Tuning a minibinder against an SCP domain-containing protein

The target is an SCP domain-containing protein from Pteriomorphia.

Target sequence: MVRSHNALRQCHGCSDLSQAEDLSKDAQMWADIIAEKGFLQYSELSGRGENIIFLDTNGLDPTGAEVTKMWYGQQKFHDFNNPRWRKDTMNFSQVVWRSTSEIGVGVAKIKGRDKMVVVAQYRPAGNGNMPGEFRKNVPPPHQ

Starting binder sequence: MSVSERLSKAKTEALKEMRAGNKENAERLVKEIIDIIKNGKDPDPDIEDIEIAYNYVQLVLVELKDQ

Modelled complex:
């Protein structure tokens, strides 16, 4: 997952993320909580960005690279000429957020269902909506 | 077959075709998934299964664009 983030970030002229063990522990704890609840809920940890996705596990599990591309695919809804926070692009913008430097990942299977949840936590948090933040932190991809 | 069952079948095949490098088949299956979402006839479709299927569409479209 970290390598797939960094490949896409490089396409946007952003520096590589490094994996943080404490973020991975927190992401894993939150993934386990979501797996017990059975519905999406963000952790609300202060200063952390967070991407969450539910997946089917019916014998053909997506890879970490494929999950990253599922989040990144939200780019098609992003307007690089008028960049701003959007609910339908917030996974994409966190993947490429320029000032974010660290990532941690947790994965949990939902007991009794053919589903799983993936949680990625990021530091510093992306998706800040102060004036100019999106334009600075979500650059267009290199062509 | 229900909307959820049709989506589950189509997204699994789309992932298989994408991984195999069969671009035309993967694109056809993406169009099929979109059609099922738009034109499904279930009176109460499972919104979670629709969202999961849409994430597979996003994956395939990203892969096709990168090639």
């Amino acid at each position: 997952m970290v390598r797939s983030h960094n490949a896409l970030r490089q396409c946007h002229g952003c520096s590589d993320l490094s994996q943080a063990e404490d973020l991975s522990k927190d992401a894993q704890m939150w993934a386990d909580i979501i797996a017990e609840k059975g519905f999406l809920q963000y952790s609300e940890l202060s200063g952390r960005g967070e991407n969450i996705i539910f997946l089917d596990t019916n014998g053909l599990d997506p890879t970490g690279a494929e999950v990253t591309k599922m989040w990144y695919g939200q780019q098609k809804f992003h307007d690089f000429n008028n960049p701003r926070w959007r609910k339908d692009t917030m996974n994409f913008s966190q993947v490429v957020w320029r000032s974010t430097s660290e990532i941690g990942v947790g994965v949990a299977k939902i007991k009794g269902r053919d589903k799983m949840v993936v949680v990625a936590q990021y530091r510093p948090a992306g998706n800040g909506n102060m004036p100019g933040e999106f334009r600075k932190n979500v650059p267009p991809p290199h062509q | 077959m229900s909307v959820s069952e049709r989506l589950s079948k189509a997204k699994t095949e789309a992932l298989k075709e994408m991984r195999a490098g069969n671009k035309e088949n993967a694109e056809r299956l993406v169009k099929e998934i979109i059609d099922i979402i738009k034109n499904g006839k279930d009176p109460d479709p499972d919104i979670e299964d629709i969202e999961i299927a849409y994430n597979y569409v996003q994956l395939v479209l990203v892969e096709l664009k990168d090639q």

Every structure here is a computed model of binder and target, and every binding outcome is a prediction rather than a measurement.

What happens when the binder changes from Q to H at position 58, on helix 3? Predicted binding is stronger. Q58 rests against the target's G73, while H58 keeps that contact and also reaches M70 and F77, although the binder's Y54 loses its own contact with F77. The flat ring may cover this largely nonpolar patch better than glutamine does. This candidate becomes the best design so far.

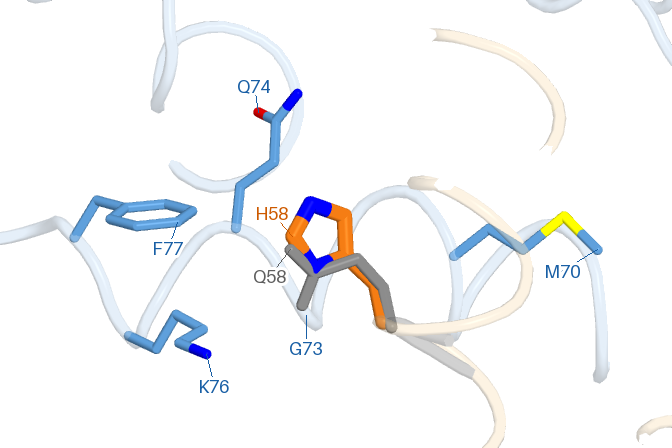
Q to H at position 58, with the old side chain in gray, the new one in orange, and target residues M70, G73, Q74, K76 and F77 in blue. Only one of the repeated predictions is pictured each time, with dashes for its possible hydrogen bonds; the discussion ignores those that don't recur across predictions.

How does the binder fare with M to K at position 18, R to K at position 19 and E to Y at position 48? Predicted affinity is far lower, and the mutations are dropped. Beforehand, M18 touches the target's E66, and R19 lies against the target's L60, hydrogen bonds to the backbone of D61 and forms a salt bridge with E66. The binder's E48 has no consistent partner at this stage. The candidate cannot be placed reliably on the target, and no single mutation can be blamed.

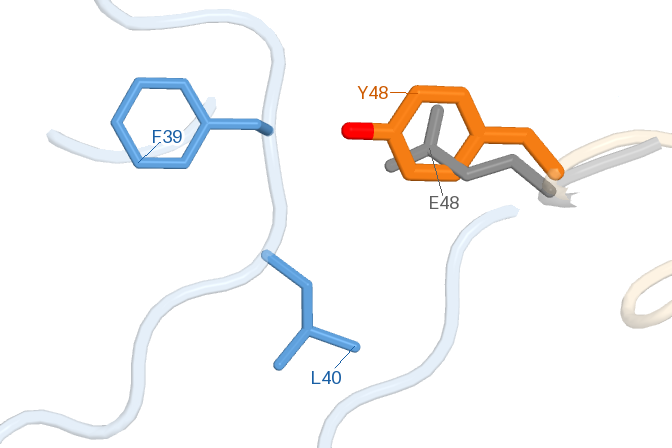
E to Y at position 48, overlaid on the earlier design's pose, with target residues F39 and L40.

Does T to S at position 12 make a difference? Predicted binding is about the same, so T12 stays. On helix 1, threonine hydrogen bonds to the target's N58 and touches L60. Serine, a methyl group smaller, only grazes L60, and the binder's K11 stops packing against the target's D56. These particular contacts seem to contribute little.

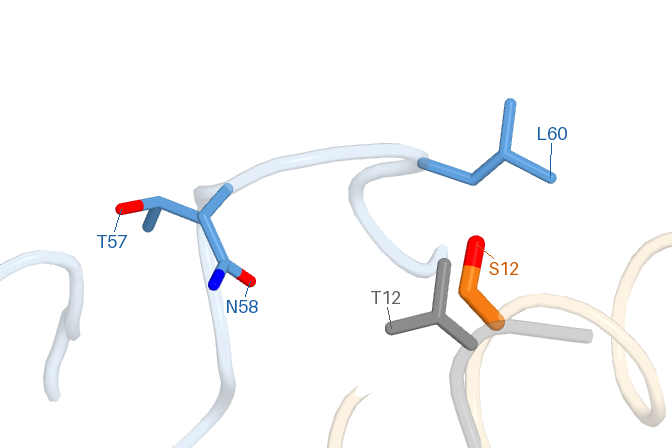
T to S at position 12, with target residues T57, N58 and L60.

What about E to M at position 48? Predicted affinity is essentially unchanged, and the mutation is not kept. Where glutamate has no lasting contact, methionine lies against the target's F54 and K115. Elsewhere, binder D46 gains a salt bridge to target R113 and binder I52 reaches target L55, while binder M18 loses target E66. New contacts do not necessarily add up to a better prediction.

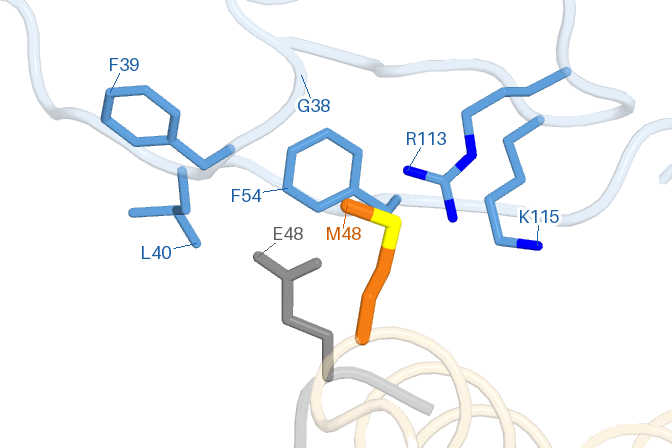
E to M at position 48, with target residues G38, F39, L40, F54, R113 and K115.

What does R to S at position 19 do? It is predicted to destabilize the complex severely, and R19 is retained. Arginine's long, positively charged side chain engages the target's L60, the D61 backbone and the acidic E66 all at once. Serine is short and neutral, so it probably cannot bridge these partners, though the model offers no dependable arrangement to inspect.

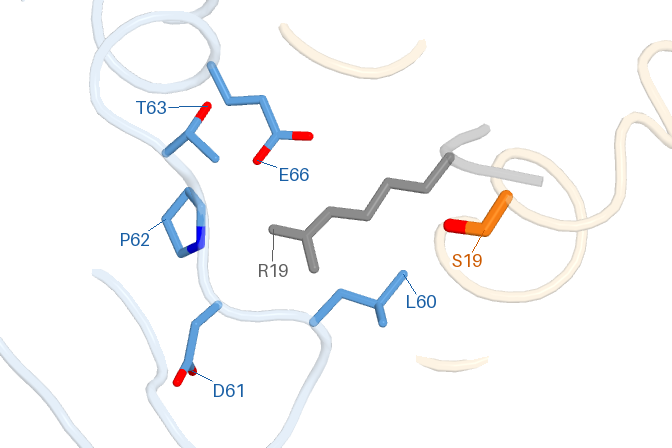
R to S at position 19, with target residues L60, D61, P62, T63 and E66.

How does V to W at position 62 turn out? Predicted binding is weaker, so valine remains. Both side chains sit against the target's K69 and Y72, so the much larger tryptophan finds no new partner near the end of helix 3. Meanwhile, the binder's H58 loses contact with the target's M70, which suggests that the extra bulk disturbs the packing one helical turn away.

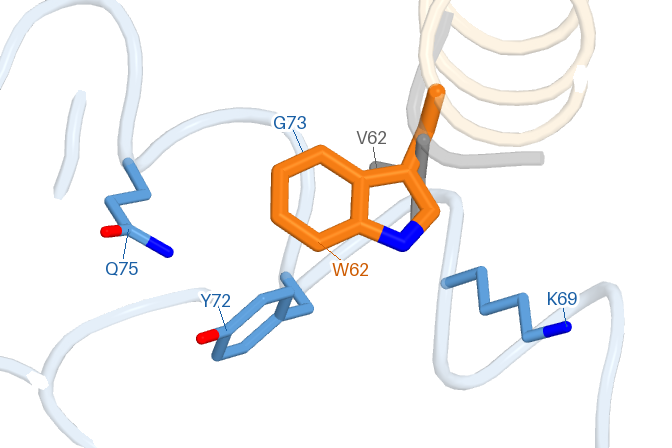
V to W at position 62, with target residues K69, Y72, G73 and Q75.

What comes of pairing R to I at position 19 with L to V at position 61? The pair is expected to hurt badly and is set aside. No credible bound arrangement emerges. L61 only brushes the target's K76 to begin with, whereas R19 makes polar bonds to the target's D61 and E66 that an isoleucine side chain cannot form. Position 19 is the likelier cause, although this candidate does not separate the two.

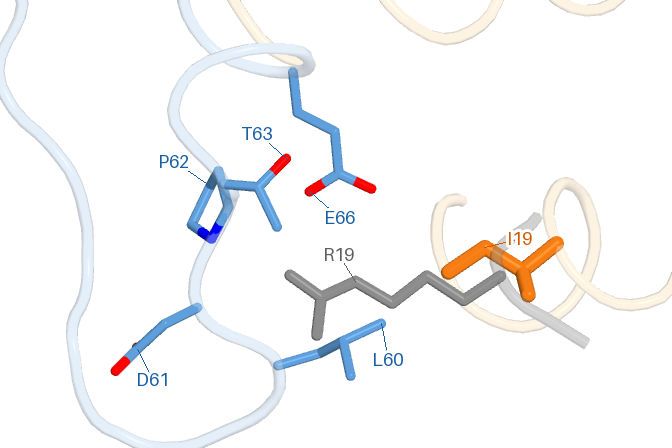
R to I at position 19, with target residues L60, D61, P62, T63 and E66.

What if helix 3 takes Y to A at position 54, Y to M at position 56 and E to D at position 63? Predicted affinity is much lower, and none of the three is carried forward. In the best design so far, Y54 has no regular partner, Y56 covers the target's P62 and M70, and E63 forms a salt bridge with the target's K69. Losing the ring at 56 or shortening the acid at 63 could matter, but the modeled complex is too uncertain to tell.

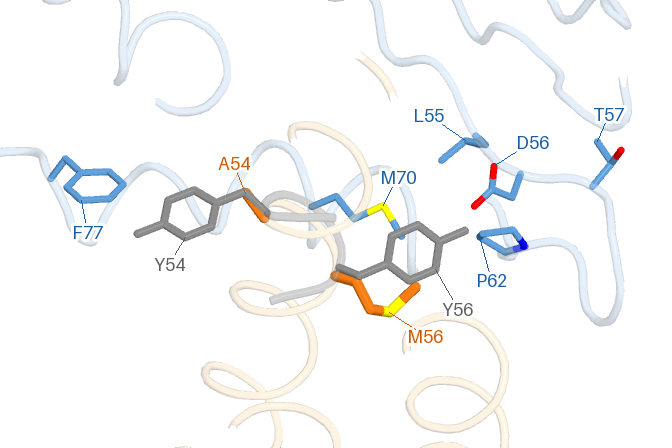
Y to M at position 56 and Y to A at position 54, with target residues L55, D56, T57, P62, M70 and F77.

How about E to Q at position 48 together with E to Y at position 63? The combination is predicted to improve binding and becomes the best design so far. Unlike the glutamate it replaces, Q48 settles against the target's F54 and hydrogen bonds to K115 and the G38 backbone. Y63 gives up the salt bridge to the target's K69 and finds no steady substitute. That bridge is apparently dispensable here, but the gain cannot be assigned to either mutation alone.

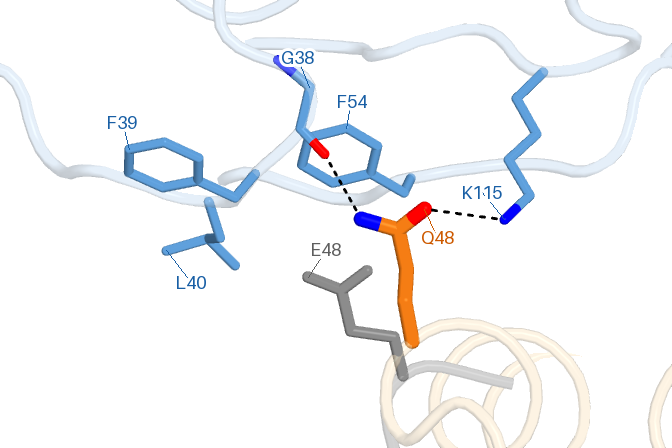
E to Q at position 48, with target residues G38, F39, L40, F54 and K115.

What is the effect of K to L at position 16, I to E at position 52 and L to H at position 59? Predicted binding is far weaker, and the candidate, which has no trustworthy placement, is discarded. Before the change, K16 touches target L60, I52 sits on target F54, L55 and K115, and L59 fits against target E66, K69 and M70. Putting charged or polar groups at two hydrophobic packing positions is plausibly costly, though the three effects are entangled.

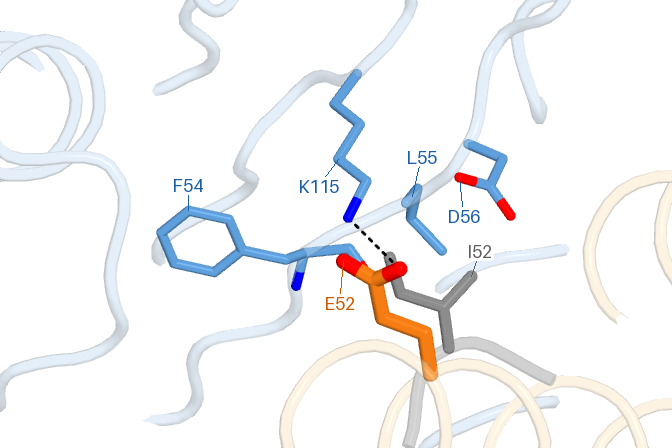
I to E at position 52, with target residues F54, L55, D56 and K115.

Does N to M at position 55 change anything? Predicted affinity stays about level, so the design keeps N55. Asparagine contacts the target's I53 and M70, and the longer methionine holds both while extending to W71. A nonpolar side chain looks well matched to these neighbors, yet the added contact brings no clear benefit in this candidate.

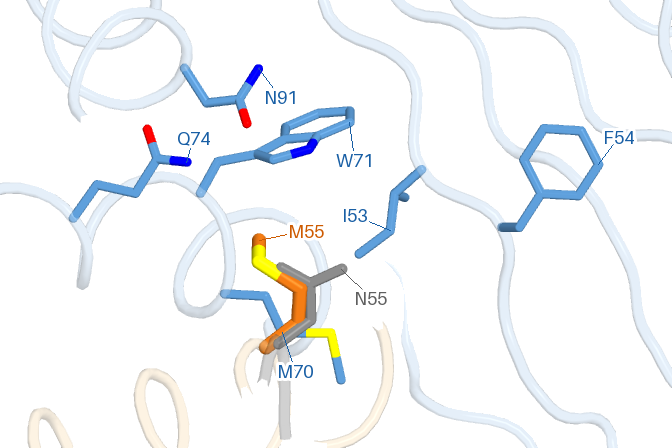
N to M at position 55, with target residues I53, F54, M70, W71, Q74 and N91.

What follows from K to R at position 11, Q to W at position 48 and H to L at position 58? Together they are predicted to stabilize the complex, and all three enter the best design so far. R11 keeps the salt bridge to the target's D56 but no longer packs against it, and sits near the like-charged K115. W48 trades glutamine's hydrogen bonds for broad contact with the target's G38, F54, I110 and K115. L58 touches only target G73, giving up M70 and F77. The tryptophan's wide nonpolar face is a tempting explanation, but its contribution is not isolated.

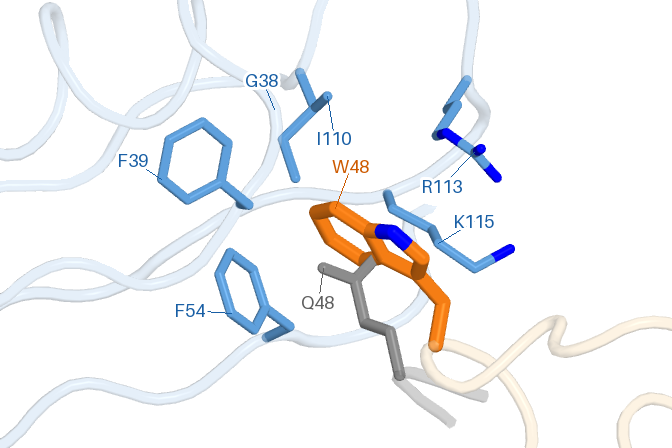
Q to W at position 48, with target residues G38, F39, F54, I110, R113 and K115.

How do R to K at position 19 and L to Q at position 59 fare together? They are predicted to impair binding greatly, leaving no convincing model of the complex, and both are dropped. Lysine preserves the charge but may not reproduce arginine's simultaneous bonds to the target's D61 and E66. Glutamine puts a polar amide where L59 nestles against the target's E66, K69 and M70. Either mutation, or both, could be responsible.

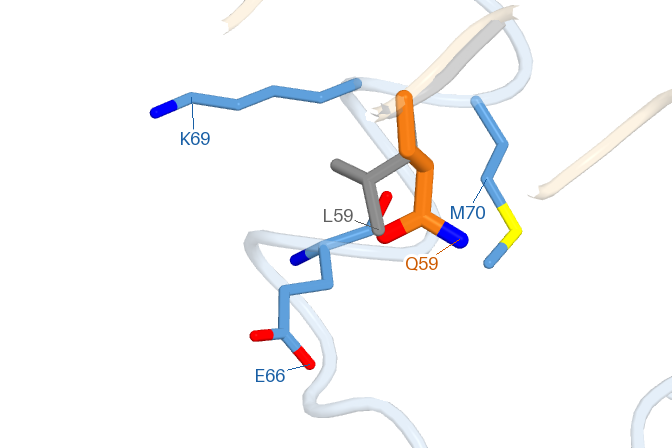
L to Q at position 59, overlaid on the earlier design's pose, with target residues E66, K69 and M70.

What about R to Y at position 19 on its own? Predicted binding is much weaker, and arginine stays. The candidate has no well-defined position on the target. Tyrosine is large and can hydrogen bond, but it has no positive charge for the target's E66, and its rigid ring may be unable to follow arginine's path to the D61 backbone. Size alone does not seem to satisfy this site.

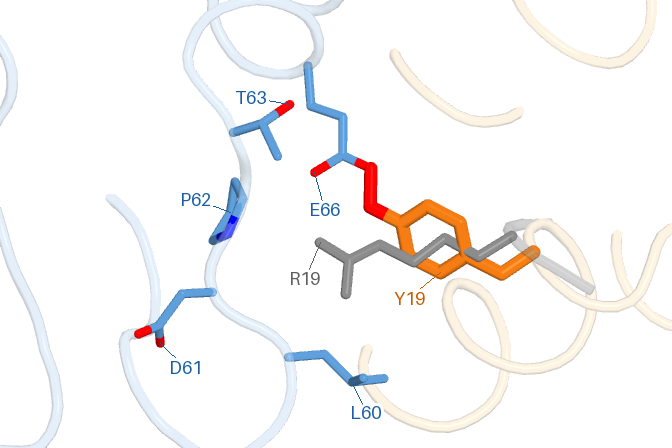
R to Y at position 19, with target residues L60, D61, P62, T63 and E66.

What happens with L to H at position 58, which restores the earlier histidine? Predicted affinity is lower, so L58 is kept. Histidine adds the target's M70 and F77 to leucine's contact with G73, but binder Y56 loses target P62 and binder L61 loses target K76. The local gain may come at the expense of neighboring packing. Although histidine outperforms glutamine in the starting design, leucine is favored over it in this setting.

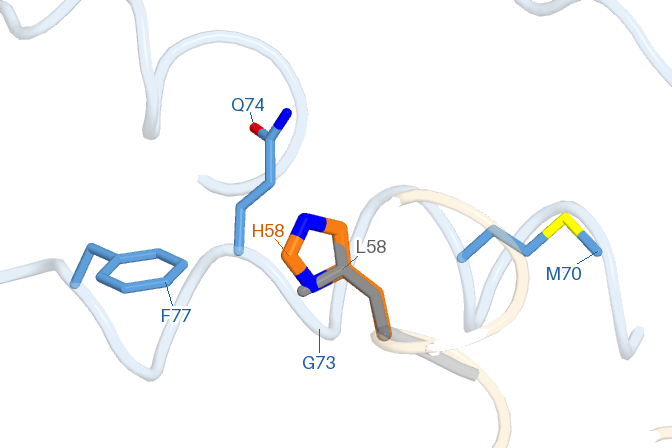
L to H at position 58, with target residues M70, G73, Q74 and F77.

Where do T to S at position 12, R to K at position 19 and Y to A at position 56 lead? They are expected to hurt a great deal and are not adopted. The original residues supply a hydrogen bond to target N58, bonds to target D61 and E66, and packing against target P62 and M70, respectively. The new contacts cannot be modeled with confidence. Since serine at 12 is roughly neutral in an earlier candidate, suspicion falls on positions 19 and 56.

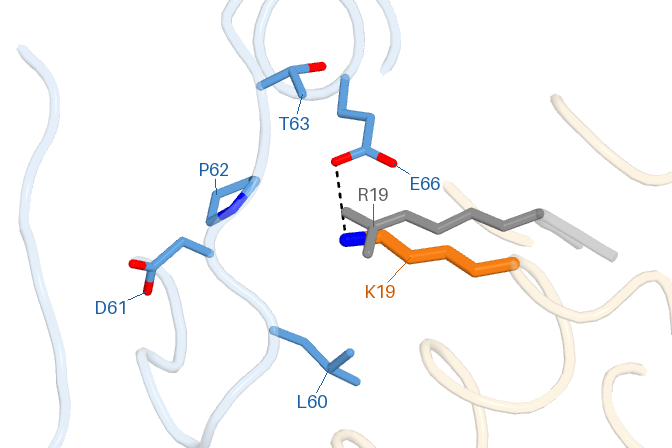
R to K at position 19, with target residues L60, D61, P62, T63 and E66.

Does I to V at position 52 matter? Predicted binding is weaker, and I52 remains. Valine touches the same target residues, F54, L55 and K115. Binder R11 even gains packing against target D56, and binder W48 a hydrogen bond to the target's G38 backbone. The contacts do not explain the loss, though valine, one carbon smaller, may fill the space less snugly.

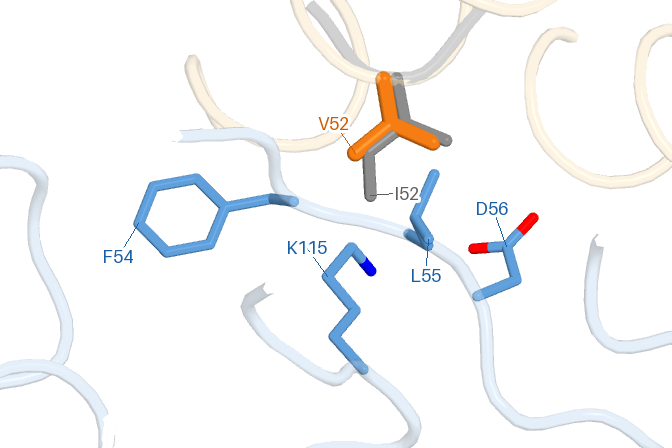
I to V at position 52, with target residues F54, L55, D56 and K115.

What does N to M at position 55 do in the present design? This time predicted affinity is higher, and the candidate becomes the best design so far. Methionine contacts the target's M70 and W71, where asparagine touches I53 and M70. Binder S8 gains a hydrogen bond to target N58, binder R19 regains target L60, and binder R11 swaps its salt bridge with target D56 for a bond to that residue's backbone. The target's K115 loses both its like-charge encounter with R11 and its salt bridge to binder D49. The intervening mutations at positions 11, 48 and 58 may be what lets methionine pay off.

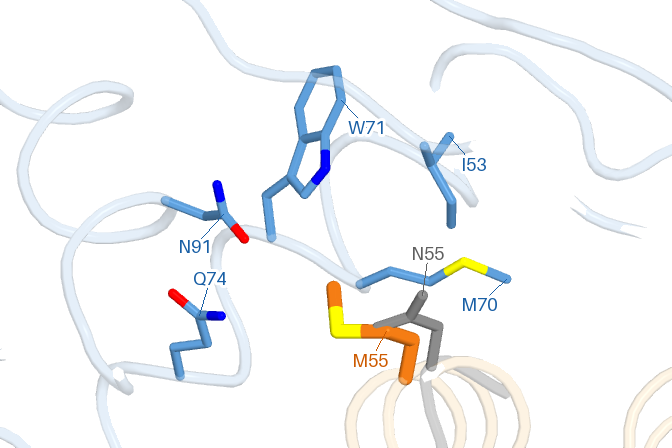
N to M at position 55, with target residues I53, M70, W71, Q74 and N91.

How does the binder respond to Y to H at position 56? The mutation is predicted to destabilize the complex sharply, so Y56 stays. Both rings touch the target's M70. Elsewhere, binder R11 and W48 lose their hydrogen bonds to the target backbone at D56 and F54, the salt bridges from R11 and D49 return, and binder L15 reaches target P62. Histidine may be too small or too polar here, but these shifts do not clearly account for so large a drop.

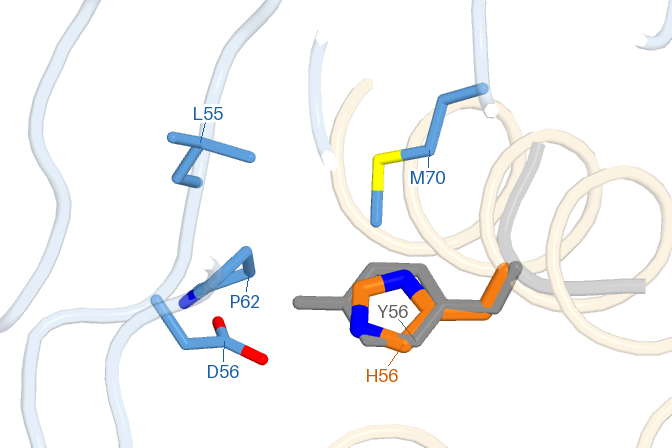
Y to H at position 56, with target residues L55, D56, P62 and M70.

The best design overall carries K to R at position 11, E to W at position 48, N to M at position 55, Q to L at position 58 and E to Y at position 63. Its predicted binding is far stronger than that of the starting design, and its interface is modeled with confidence.

Final binder sequence: MSVSERLSKARTEALKEMRAGNKENAERLVKEIIDIIKNGKDPDPDIWDIEIAYMYVLLVLVYLKDQ

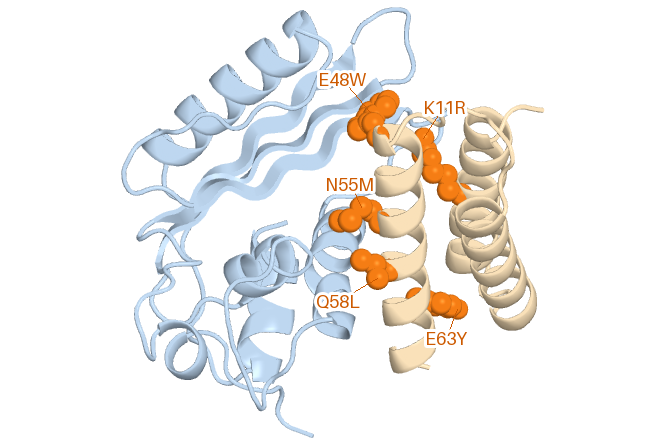
The whole final complex, with the target in pale blue, the binder in pale orange and the side chains that differ from the start as orange spheres.

On binder helix 1, the predictions favor arginine at position 19, where one side chain meets the target's L60, D61 backbone and E66. Every candidate lacking it fares far worse, although only serine and tyrosine are tested alone. Around it, binder L15 and K16 cover target L60, while binder S8, R11 and T12 hydrogen bond to target D56 and N58.

On helix 3, they favor a mostly hydrophobic face: isoleucine at 52 against the target's strand, methionine at 55 beside target M70 and W71, tyrosine at 56 on M70, and leucine at 58 by target G73 and F77. The methionine's benefit appears only in the later design. Tryptophan at 48 on target F54 and leucine at 59 against the target's helix fit the same pattern, but their support comes from combined mutations.

The predictions argue against replacing the binder's R19, trimming I52 to valine, putting histidine in place of Y56 or L58, and enlarging V62 to tryptophan. With less certainty, they also discourage polar side chains at 52 and 59. In these models, the target prefers an arginine anchor beside closely fitted nonpolar packing.